# Helix Contacts on the Photosystem I Assembly Protein Ycf3

The target is the photosystem I assembly protein Ycf3 from Prosthecochloris, possibly a single domain of it. Proteins of this family help to assemble photosystem I. The binder is a minibinder of three helices joined by loops. Every structure described here is computed, and each reported effect on binding comes from a calculated interface score, not an experiment.

Target sequence: MSKICRLLILLLALHQLPLHASSGDARQHLASAYDLHRQGKTREAITRYTQAIAEHTGCIEAYQMRGAASHKLGQFSKAIADYSKVIELGDKYFKAAGHFNRGTAYFDKGEYNRAIEDFTEAISLDKKMTSAYMHRAIARSRAGDKSGMLEDLEEASSRGDLEARALLQGNVR

Starting binder sequence, the first reference: MEIREKLEKLSDLNKKKEFEELKKKFEEKLKELEESEGEISEEDISELRVLFPMLKSNGFFGSKEYIERVINLAKKVQ

Predicted starting complex, target first:
């Protein structure tokens, strides 16, 4: 892919420059959906993400963000399905985000062992994702895995998580 | 166990903490690309594509300085 094509993809993904919009393509629906989502019009945002997917079934951003919108509404099974699409279609970075987000949806649904598996995959794909260690620690606590919880807190602390550090030091001080 | 209780109560703060971490990752990536003399890679673009929708849908881009930083990076690849 040429540098100019990569530049155009980046600018279009950021939606900050004038675009040639001769038709209602997925990017137009995404832009509308992001604004509705920001305004808290979550169900309307879901409709626009759905339209983006109808225009382009490989629109990974729409799956990611429709999943987040569904998750916000407590529709955990719908969120899990959308995040699974992100994992299926995505590269390393999208797969890491998809696993992390699906893990949080599994956690909120009460499926803690599945959440742990997803946070583990997210960490495997992106070791800098400190929040995944914290979320896995919480899920391990709920699943009764005290030693795993402490290992994850220690790792988050070593990576600069101030709350993990405070929790661990609070037991010593 | 007091650690367990404190940790489990953090769920109320998770979104705020996650958003701040996303902001930090985005800013660090932009700084890395601004200081790099190399090309913006497909992996750099993919990382930004993951972060941008979540940041935009949460109002992060209310200021134009981040947009200008992205535009300046775009000029580097031309």
């Amino acid at each position: 892919m040429s540098k100019i094509c990569r530049l155009l993809i980046l600018l279009l993904a950021l939606h900050q420059l004038p675009l040639h919009a001769s038709s209602g393509d997925a990017r137009q629906h995404l832009a509308s959906a992001y604004d509705l989502h920001r305004q808290g019009k979550t169900r309307e945002a879901i409709t626009r993400y759905t339209q983006a997917i109808a225009e382009h079934t490989g629109c990974i951003e729409a799956y990611q963000m429709r999943g987040a919108a569904s998750h916000k509404l407590g529709q955990f099974s719908k969120a899990i399905a959308d995040y699974s699409k992100v994992i299926e279609l995505g590269d390393k970075y999208f797969k890491a985000a998809g696993h992390f987000n699906r893990g949080t949806a599994y956690f909120d649904k009460g499926e803690y062992n599945r959440a742990i598996e997803d946070f583990t995959e997210a960490i495997s794909l992106d070791k800098k994702m400190t929040s995944a260690y914290m979320h896995r620690a919480i899920a391990r606590s709920r699943a009764g895995d005290k030693s795993g919880m402490l290992e994850d807190l220690e790792e988050a602390s070593s990576r600069g998580d101030l709350e993990a550090r405070a929790l661990l030091q609070g037991n010593v001080r | 166990m007091e650690i367990r209780e404190k940790l489990e109560k953090l769920s109320d703060l998770n979104k705020k903490k996650e958003f701040e971490e996303l902001k930090k990752k985005f800013e660090e990536k932009l700084k890395e690309l601004e200081e790099s003399e190399g090309e913006i890679s497909e992996e750099d673009i993919s990382e930004l594509r993951v972060l941008f929708p979540m940041l935009k849908s949460n109002g992060f881009f209310g200021s134009k300085e981040y947009i200008e930083r992205v535009i300046n990076l775009a000029k580097k690849v031309q």

The site is built mostly from target helices. One part is aromatic and apolar, with Tyr93, Phe94 and Phe100 near Met65 and Ala97. Another lies towards the end of the chain, where Leu150, Leu153 and Leu167 offer a greasy surface. Acidic residues, among them Glu61, Asp91, Asp126, Asp161 and Glu163, are spread between them. The target's first residues also run along the binder's second and third helices.

## The first helix over Ser141 and Ser131

The first candidate carries one swap, Arg4 to Lys. Binder Arg4, on the first helix, hydrogen-bonds to target Ser141 and packs against Met149. Binding is evaluated for this swap, which is predicted to neither help nor hurt, and the reference stays. Lys4 keeps only a packing contact with Ser141, while binder Arg49 gains one with target Leu19. The positive charge is retained, and the lost hydrogen bond probably contributes little.

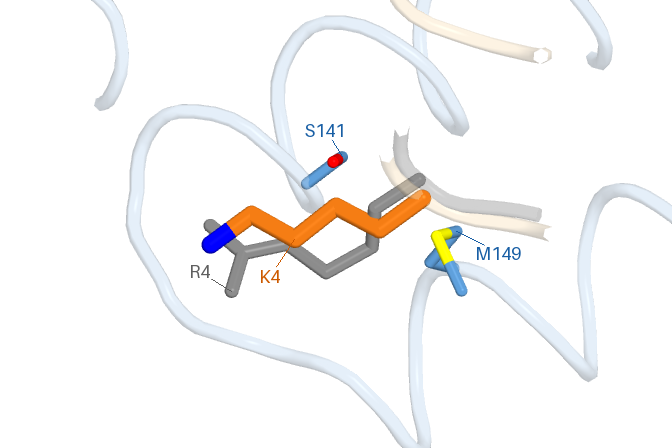
Arg4 to Lys, with the old side chain in gray, the new one in orange and target residues Ser141 and Met149 in blue. In every panel, a dashed line is a polar contact in that particular model; the text goes by what most predictions agree on, which may be fewer bonds.

The next candidate is Glu21 to Asp, further along the same helix. Glu21 hydrogen-bonds to Ser131 of the target, through both that residue's backbone and its side chain. The swap seems to leave predicted affinity intact, and the reference stays. Asp21 only grazes Ser131, so the contacts alone would suggest a loss that the prediction does not show. The acidic charge, at least, is unchanged.

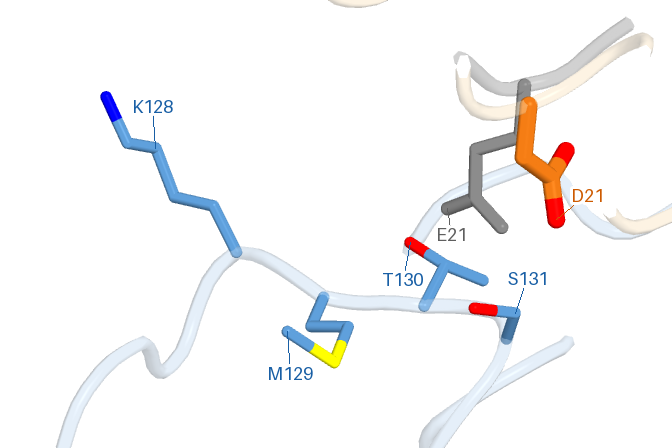
Glu21 to Asp, shown with target residues Lys128, Met129, Thr130 and Ser131.

## Charged and apolar contacts along the first two helices

This candidate pairs Lys17 to Tyr with Val50 to Ile. Lys17, on the first helix, forms salt bridges with target Asp161 and Glu163. Val50, on the second, packs on Tyr93 and Phe94, and its backbone hydrogen-bonds to Gln64. For this pair the predicted call is a large reduction in binding, and the reference stays. The model cannot settle on a placement, so no new contacts can be read. Tyrosine lacks the charge that answers the two acids, which may matter, but the swaps cannot be separated.

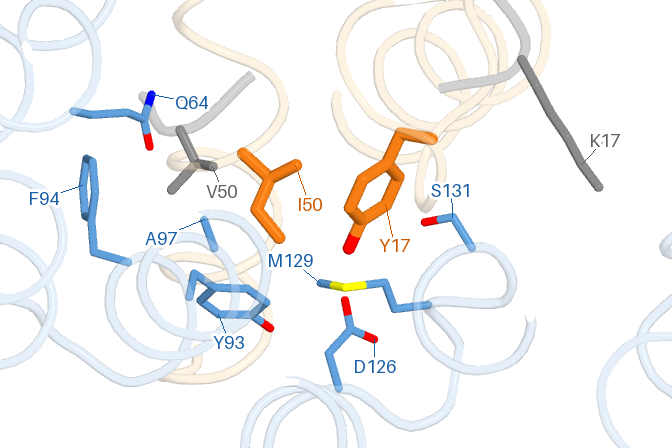
Val50 to Ile and Lys17 to Tyr, laid onto the earlier design's pose, with target residues including Gln64, Tyr93, Phe94 and Asp126.

Next come Ser46 to Glu and Leu55 to Phe, both on the second helix. Ser46 hydrogen-bonds to target Asp91, whereas Leu55 has no lasting contact with the target. Binding is evaluated for the pair, which is predicted to hurt it badly, and the reference stays. Again the placement is uncertain. Glu46 would bring a negative charge towards Asp91, a likely source of repulsion, though Phe55 may share the blame.

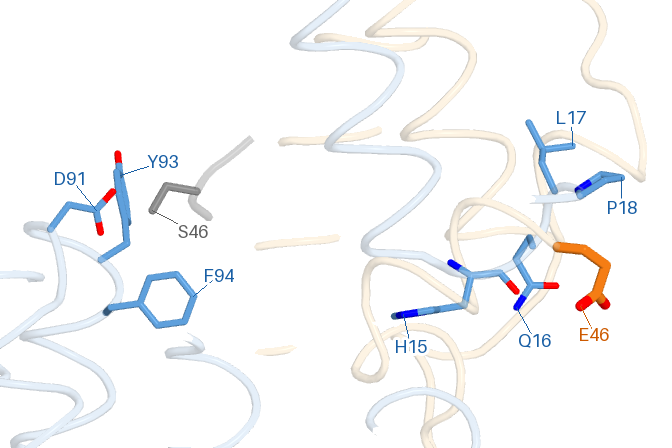
Ser46 to Glu, laid onto the earlier design's pose, with target residues including His15, Asp91, Tyr93 and Phe94.

The following candidate is a single swap, Met54 to Phe. Met54 sits on the second helix and packs against Met65 of the target. The swap seems to diminish predicted affinity severely, and the reference stays. No trustworthy placement emerges. Both side chains are apolar, so the stiffer, bulkier ring is the more likely problem, although the contacts cannot confirm it.

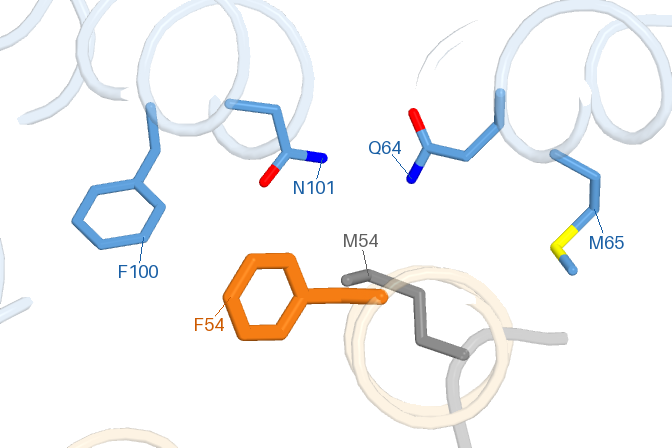
Met54 to Phe, shown with target residues Gln64, Met65, Phe100 and Asn101.

Arg4 returns in a candidate that joins Arg4 to Val with Lys25 to His. Arg4 still holds Ser141 and Met149, and Lys25, near the end of the first helix, forms a salt bridge with target Asp126. The predicted call is that binding is reduced, and the reference stays. The binder shifts on the target; Val4 keeps Met149 but not Ser141, and His25 finds no steady partner. The lost charge pairing with Asp126 may contribute, but two positions changed together.

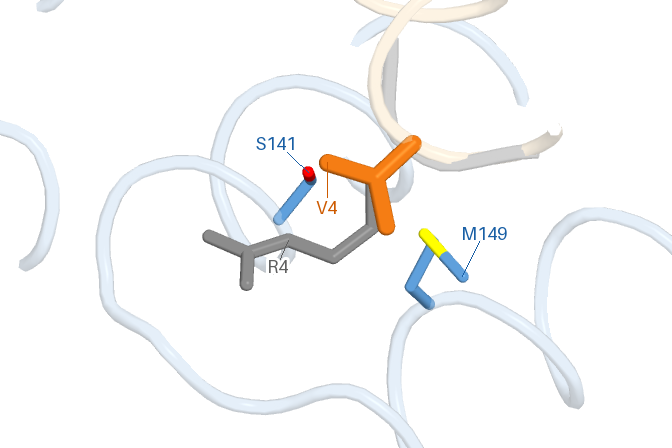
Arg4 to Val, shown with target residues Ser141 and Met149.

Another pair follows, Lys25 to Tyr and Ser46 to Asn. The same two contacts are at stake: the salt bridge from Lys25 to Asp126 and the hydrogen bond from Ser46 to Asp91. Binding is evaluated for the pair, which is predicted to hurt it badly, and the reference stays. The model gives no dependable placement. Tyr25 cannot supply the positive charge facing Asp126, a plausible part of the loss, while the share due to Asn46 remains unknown.

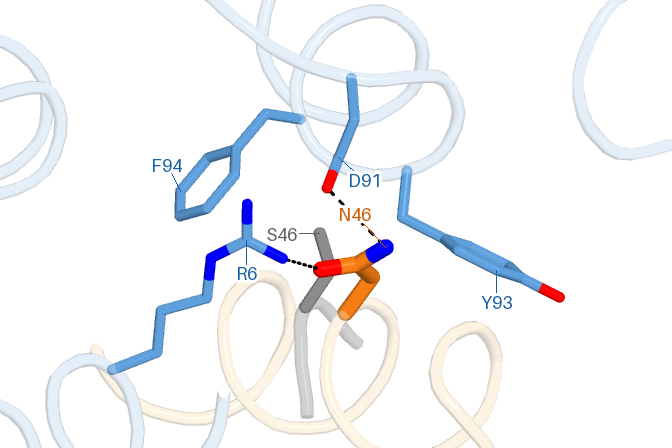
Ser46 to Asn, shown with target residues Arg6, Asp91, Tyr93 and Phe94.

The next candidate is Phe52 to Lys alone. Phe52 lies on the second helix and packs on Leu14, near the start of the target chain. The swap seems to diminish predicted affinity greatly, and the reference stays. The placement is lost once more. A charged side chain is a poor match for leucine, which probably explains at least some of the damage.

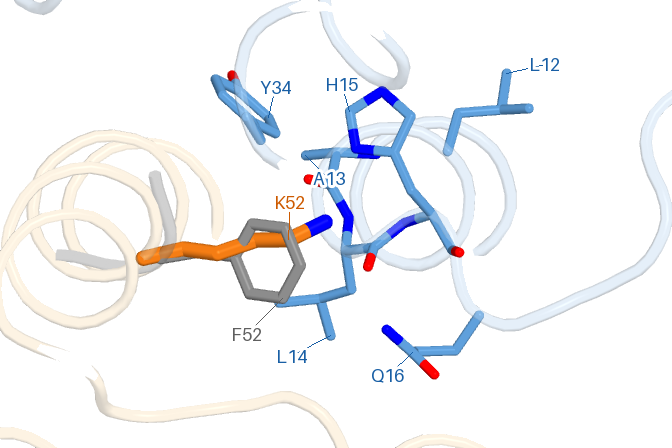
Phe52 to Lys, laid onto the earlier design's pose, with target residues including Leu12, Leu14, His15 and Tyr34.

## The second helix, its loop and the third helix

This candidate combines Pro53 to Asn on the second helix with Ile67 to Gln on the third. Pro53 packs on target Tyr34, Glu61 and Met65; Ile67 has no steady contact. The predicted call is a large enhancement of binding, and the pair is carried forward as the new reference. Asn53 hydrogen-bonds to the backbone of Glu61 and still packs on Glu61 and Met65, while Gln67 hydrogen-bonds to and packs on target Gln16. The pose shifts: binder Ile40 and Ile45 gain contacts with target Lys3, but Val50, Met54 and Ser57 lose theirs with Gln64, Met65 and His37, and Arg49 now sits near the like charge of Arg6. The new polar pairings may outweigh those costs, with credit shared between the swaps.

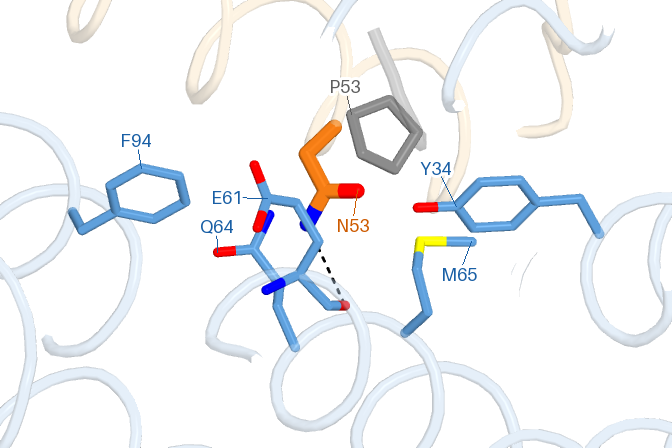
Pro53 to Asn, shown with target residues Tyr34, Glu61, Gln64, Met65 and Phe94.

Glu21 to Thr and Phe61 to Ala come next. In the new reference, Glu21 hydrogen-bonds to the backbone of target Thr130 and Ser131 and to the Ser131 side chain. Phe61, in the loop after the second helix, packs among His15, Tyr34, His37, Arg38 and Met65. Binding is evaluated for the pair, which is predicted to hurt it, and the reference stays. Thr21 has no steady contact, and Ala61 just brushes Arg38. The loss of a large aromatic surface is a likely factor, but the pair leaves its share open.

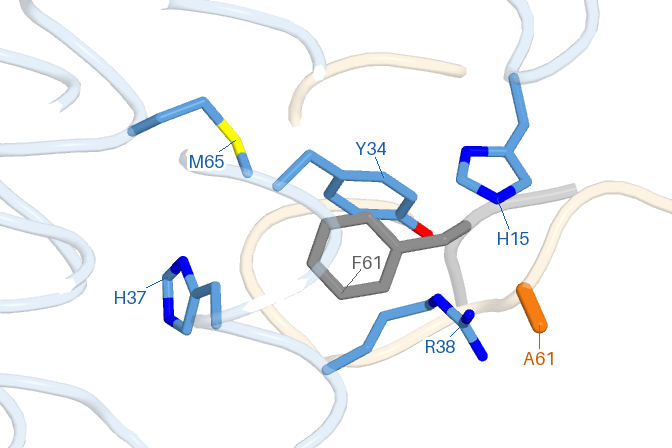
Phe61 to Ala, shown with target residues His15, Tyr34, His37, Arg38 and Met65.

## The second helix beside Tyr93 and Asn101

The next candidate is Val50 to Ala. Val50 packs on target Tyr93 and Phe94. The swap seems to enhance predicted affinity, and it is carried forward as the new reference. Ala50 still packs on both rings, while binder Glu42 gains a contact with Arg6 and Glu43 a salt bridge with Lys92. A smaller side chain probably suits this crowded aromatic spot.

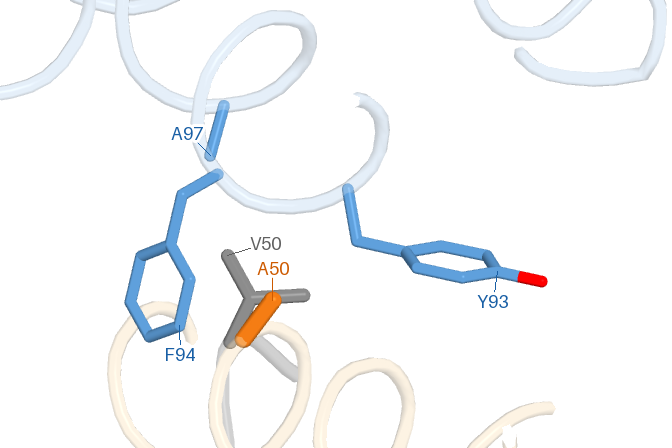
Val50 to Ala, shown with target residues Tyr93, Phe94 and Ala97.

Asn58 to Arg follows, at the far end of the second helix, where Asn58 has no steady contact. The predicted call is that binding is enhanced, and the swap is carried forward as the new reference. Arg58 hydrogen-bonds to target Asn101, and binder Leu10 gains Leu167. Lys17, Glu42 and Met54 lose contacts with Glu163, Arg6 and Asn101 respectively. The longer polar side chain probably helps by reaching a polar partner.

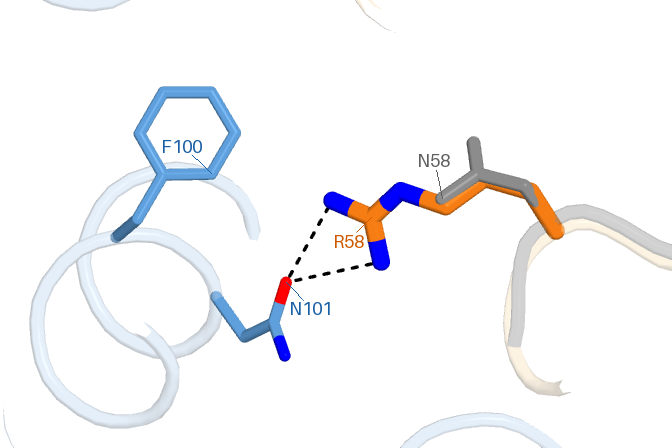
Asn58 to Arg, shown with target residues Phe100 and Asn101.

This candidate joins Glu42 to Asp with Leu48 to Gln, both on the second helix. Glu42 scarcely meets target Met1, and Leu48 has no steady contact. Binding is evaluated for the pair, which is predicted to hurt it, and the reference stays. Yet Asp42 forms a salt bridge with Arg6, Gln48 packs on target Leu10, and binder Ile40, Leu73 and Val77 gain apolar contacts. The contacts do not explain this result.

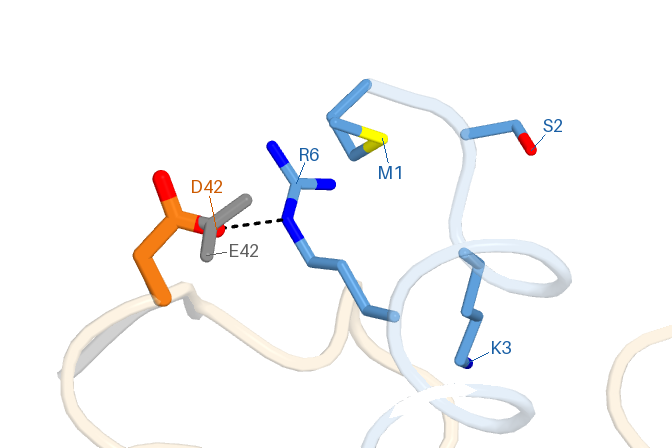
Glu42 to Asp, shown with target residues Met1, Ser2, Lys3 and Arg6.

Position 50 is revisited with Ala50 to Ser. Ala50 packs on Tyr93 and Phe94. The swap seems to leave predicted affinity intact, and the reference stays. Ser50 keeps both contacts and adds a hydrogen bond to the backbone of Tyr93, and binder Ile71 gains target Leu11. Serine is also small, which may be why it is tolerated.

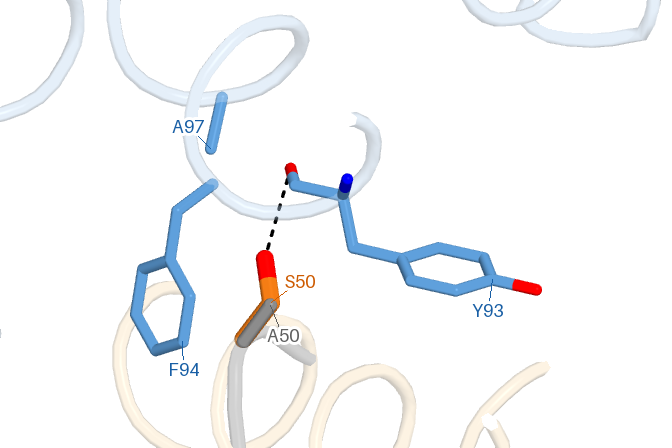
Ala50 to Ser, shown with target residues Tyr93, Phe94 and Ala97.

Glu47 to Asp is then paired with Leu73 to Phe on the third helix. Glu47 packs on Tyr93, while Leu73 has no steady contact. The predicted call is a large reduction in binding, and the reference stays. The pose shifts: Asp47 hardly meets Tyr93, Glu43 loses the same tyrosine, and Phe73 packs on target Leu7. Binder Phe26, Ser36 and Ile40 gain contacts with Leu14, Lys3 and Arg6. The shorter acid may weaken the hold on Tyr93, but Phe73 could equally drive the shift.

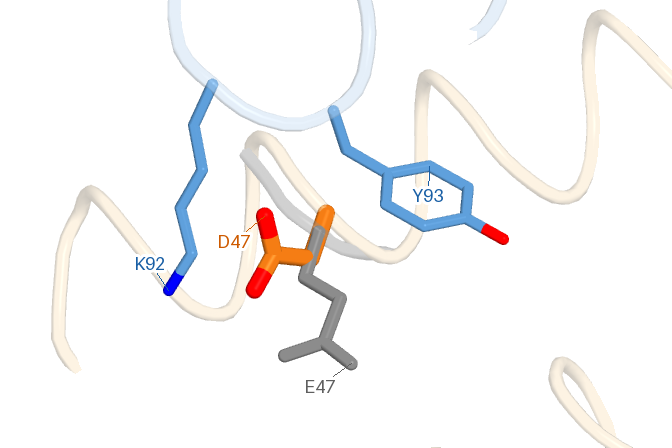
Glu47 to Asp, shown with target residues Lys92 and Tyr93.

## The start of the first helix against the leucines

The last candidate is Ile3 to Arg. Ile3 packs on target Leu153, Leu167 and Asn171. Binding is evaluated for this swap, which is predicted to hurt it, and the reference stays. Arg3 hydrogen-bonds to Asn171 and packs on Leu150, Leu167 and Asn171, but loses Leu153; binder Ala74 and Val77 gain Leu7 and Lys3. A charged group probably fits this leucine-rich surface less well than isoleucine does.

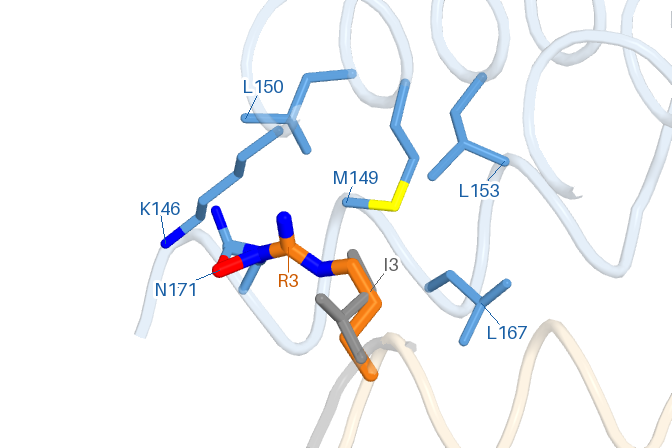
Ile3 to Arg, shown with target residues including Leu150, Leu153, Leu167 and Asn171.

## The final complex

The overall best is therefore the reference carrying Pro53 to Asn, Ile67 to Gln, Val50 to Ala and Asn58 to Arg. It is predicted to bind far better than the starting design.

Final binder sequence: MEIREKLEKLSDLNKKKEFEELKKKFEEKLKELEESEGEISEEDISELRALFNMLKSRGFFGSKEYQERVINLAKKVQ

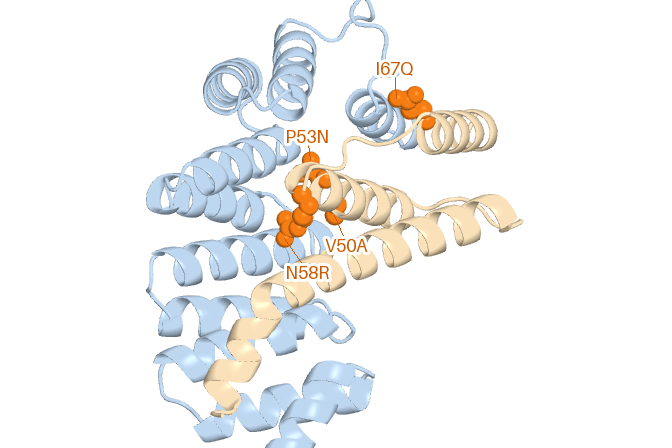
The whole final complex, with the target in pale blue, the binder in pale orange and the side chains that differ from the start as orange spheres.

## What this target wants from a binder

The predictions favor a first helix that is apolar where it meets the leucines and charged where it meets the acids. Ile3 does better than arginine, and Leu7 packs in the same region. Lys17 and Lys25 face acidic residues, and every candidate that removes either charge is predicted to lose, though always alongside another swap. Position 4 tolerates lysine, and position 21 tolerates aspartate.

On the second helix, position 50 favors a small side chain beside Tyr93 and Phe94, with alanine and serine predicted to be about equal. Apolar Phe52 and flexible Met54 are worth keeping, since lysine and phenylalanine, respectively, are predicted to be costly there. Arg58 is favored for its polar reach to Asn101. Asn53 and Gln67 are favored as a pair, their separate contributions unknown. Ser46, Glu47 and Phe61 are prudent to retain, but their evidence comes only from paired swaps.

The main things to avoid are charge on apolar patches, extra bulk in tight places and the loss of positive charge facing the target's acids. A new contact is not enough by itself: several candidates gain hydrogen bonds or salt bridges without any predicted benefit.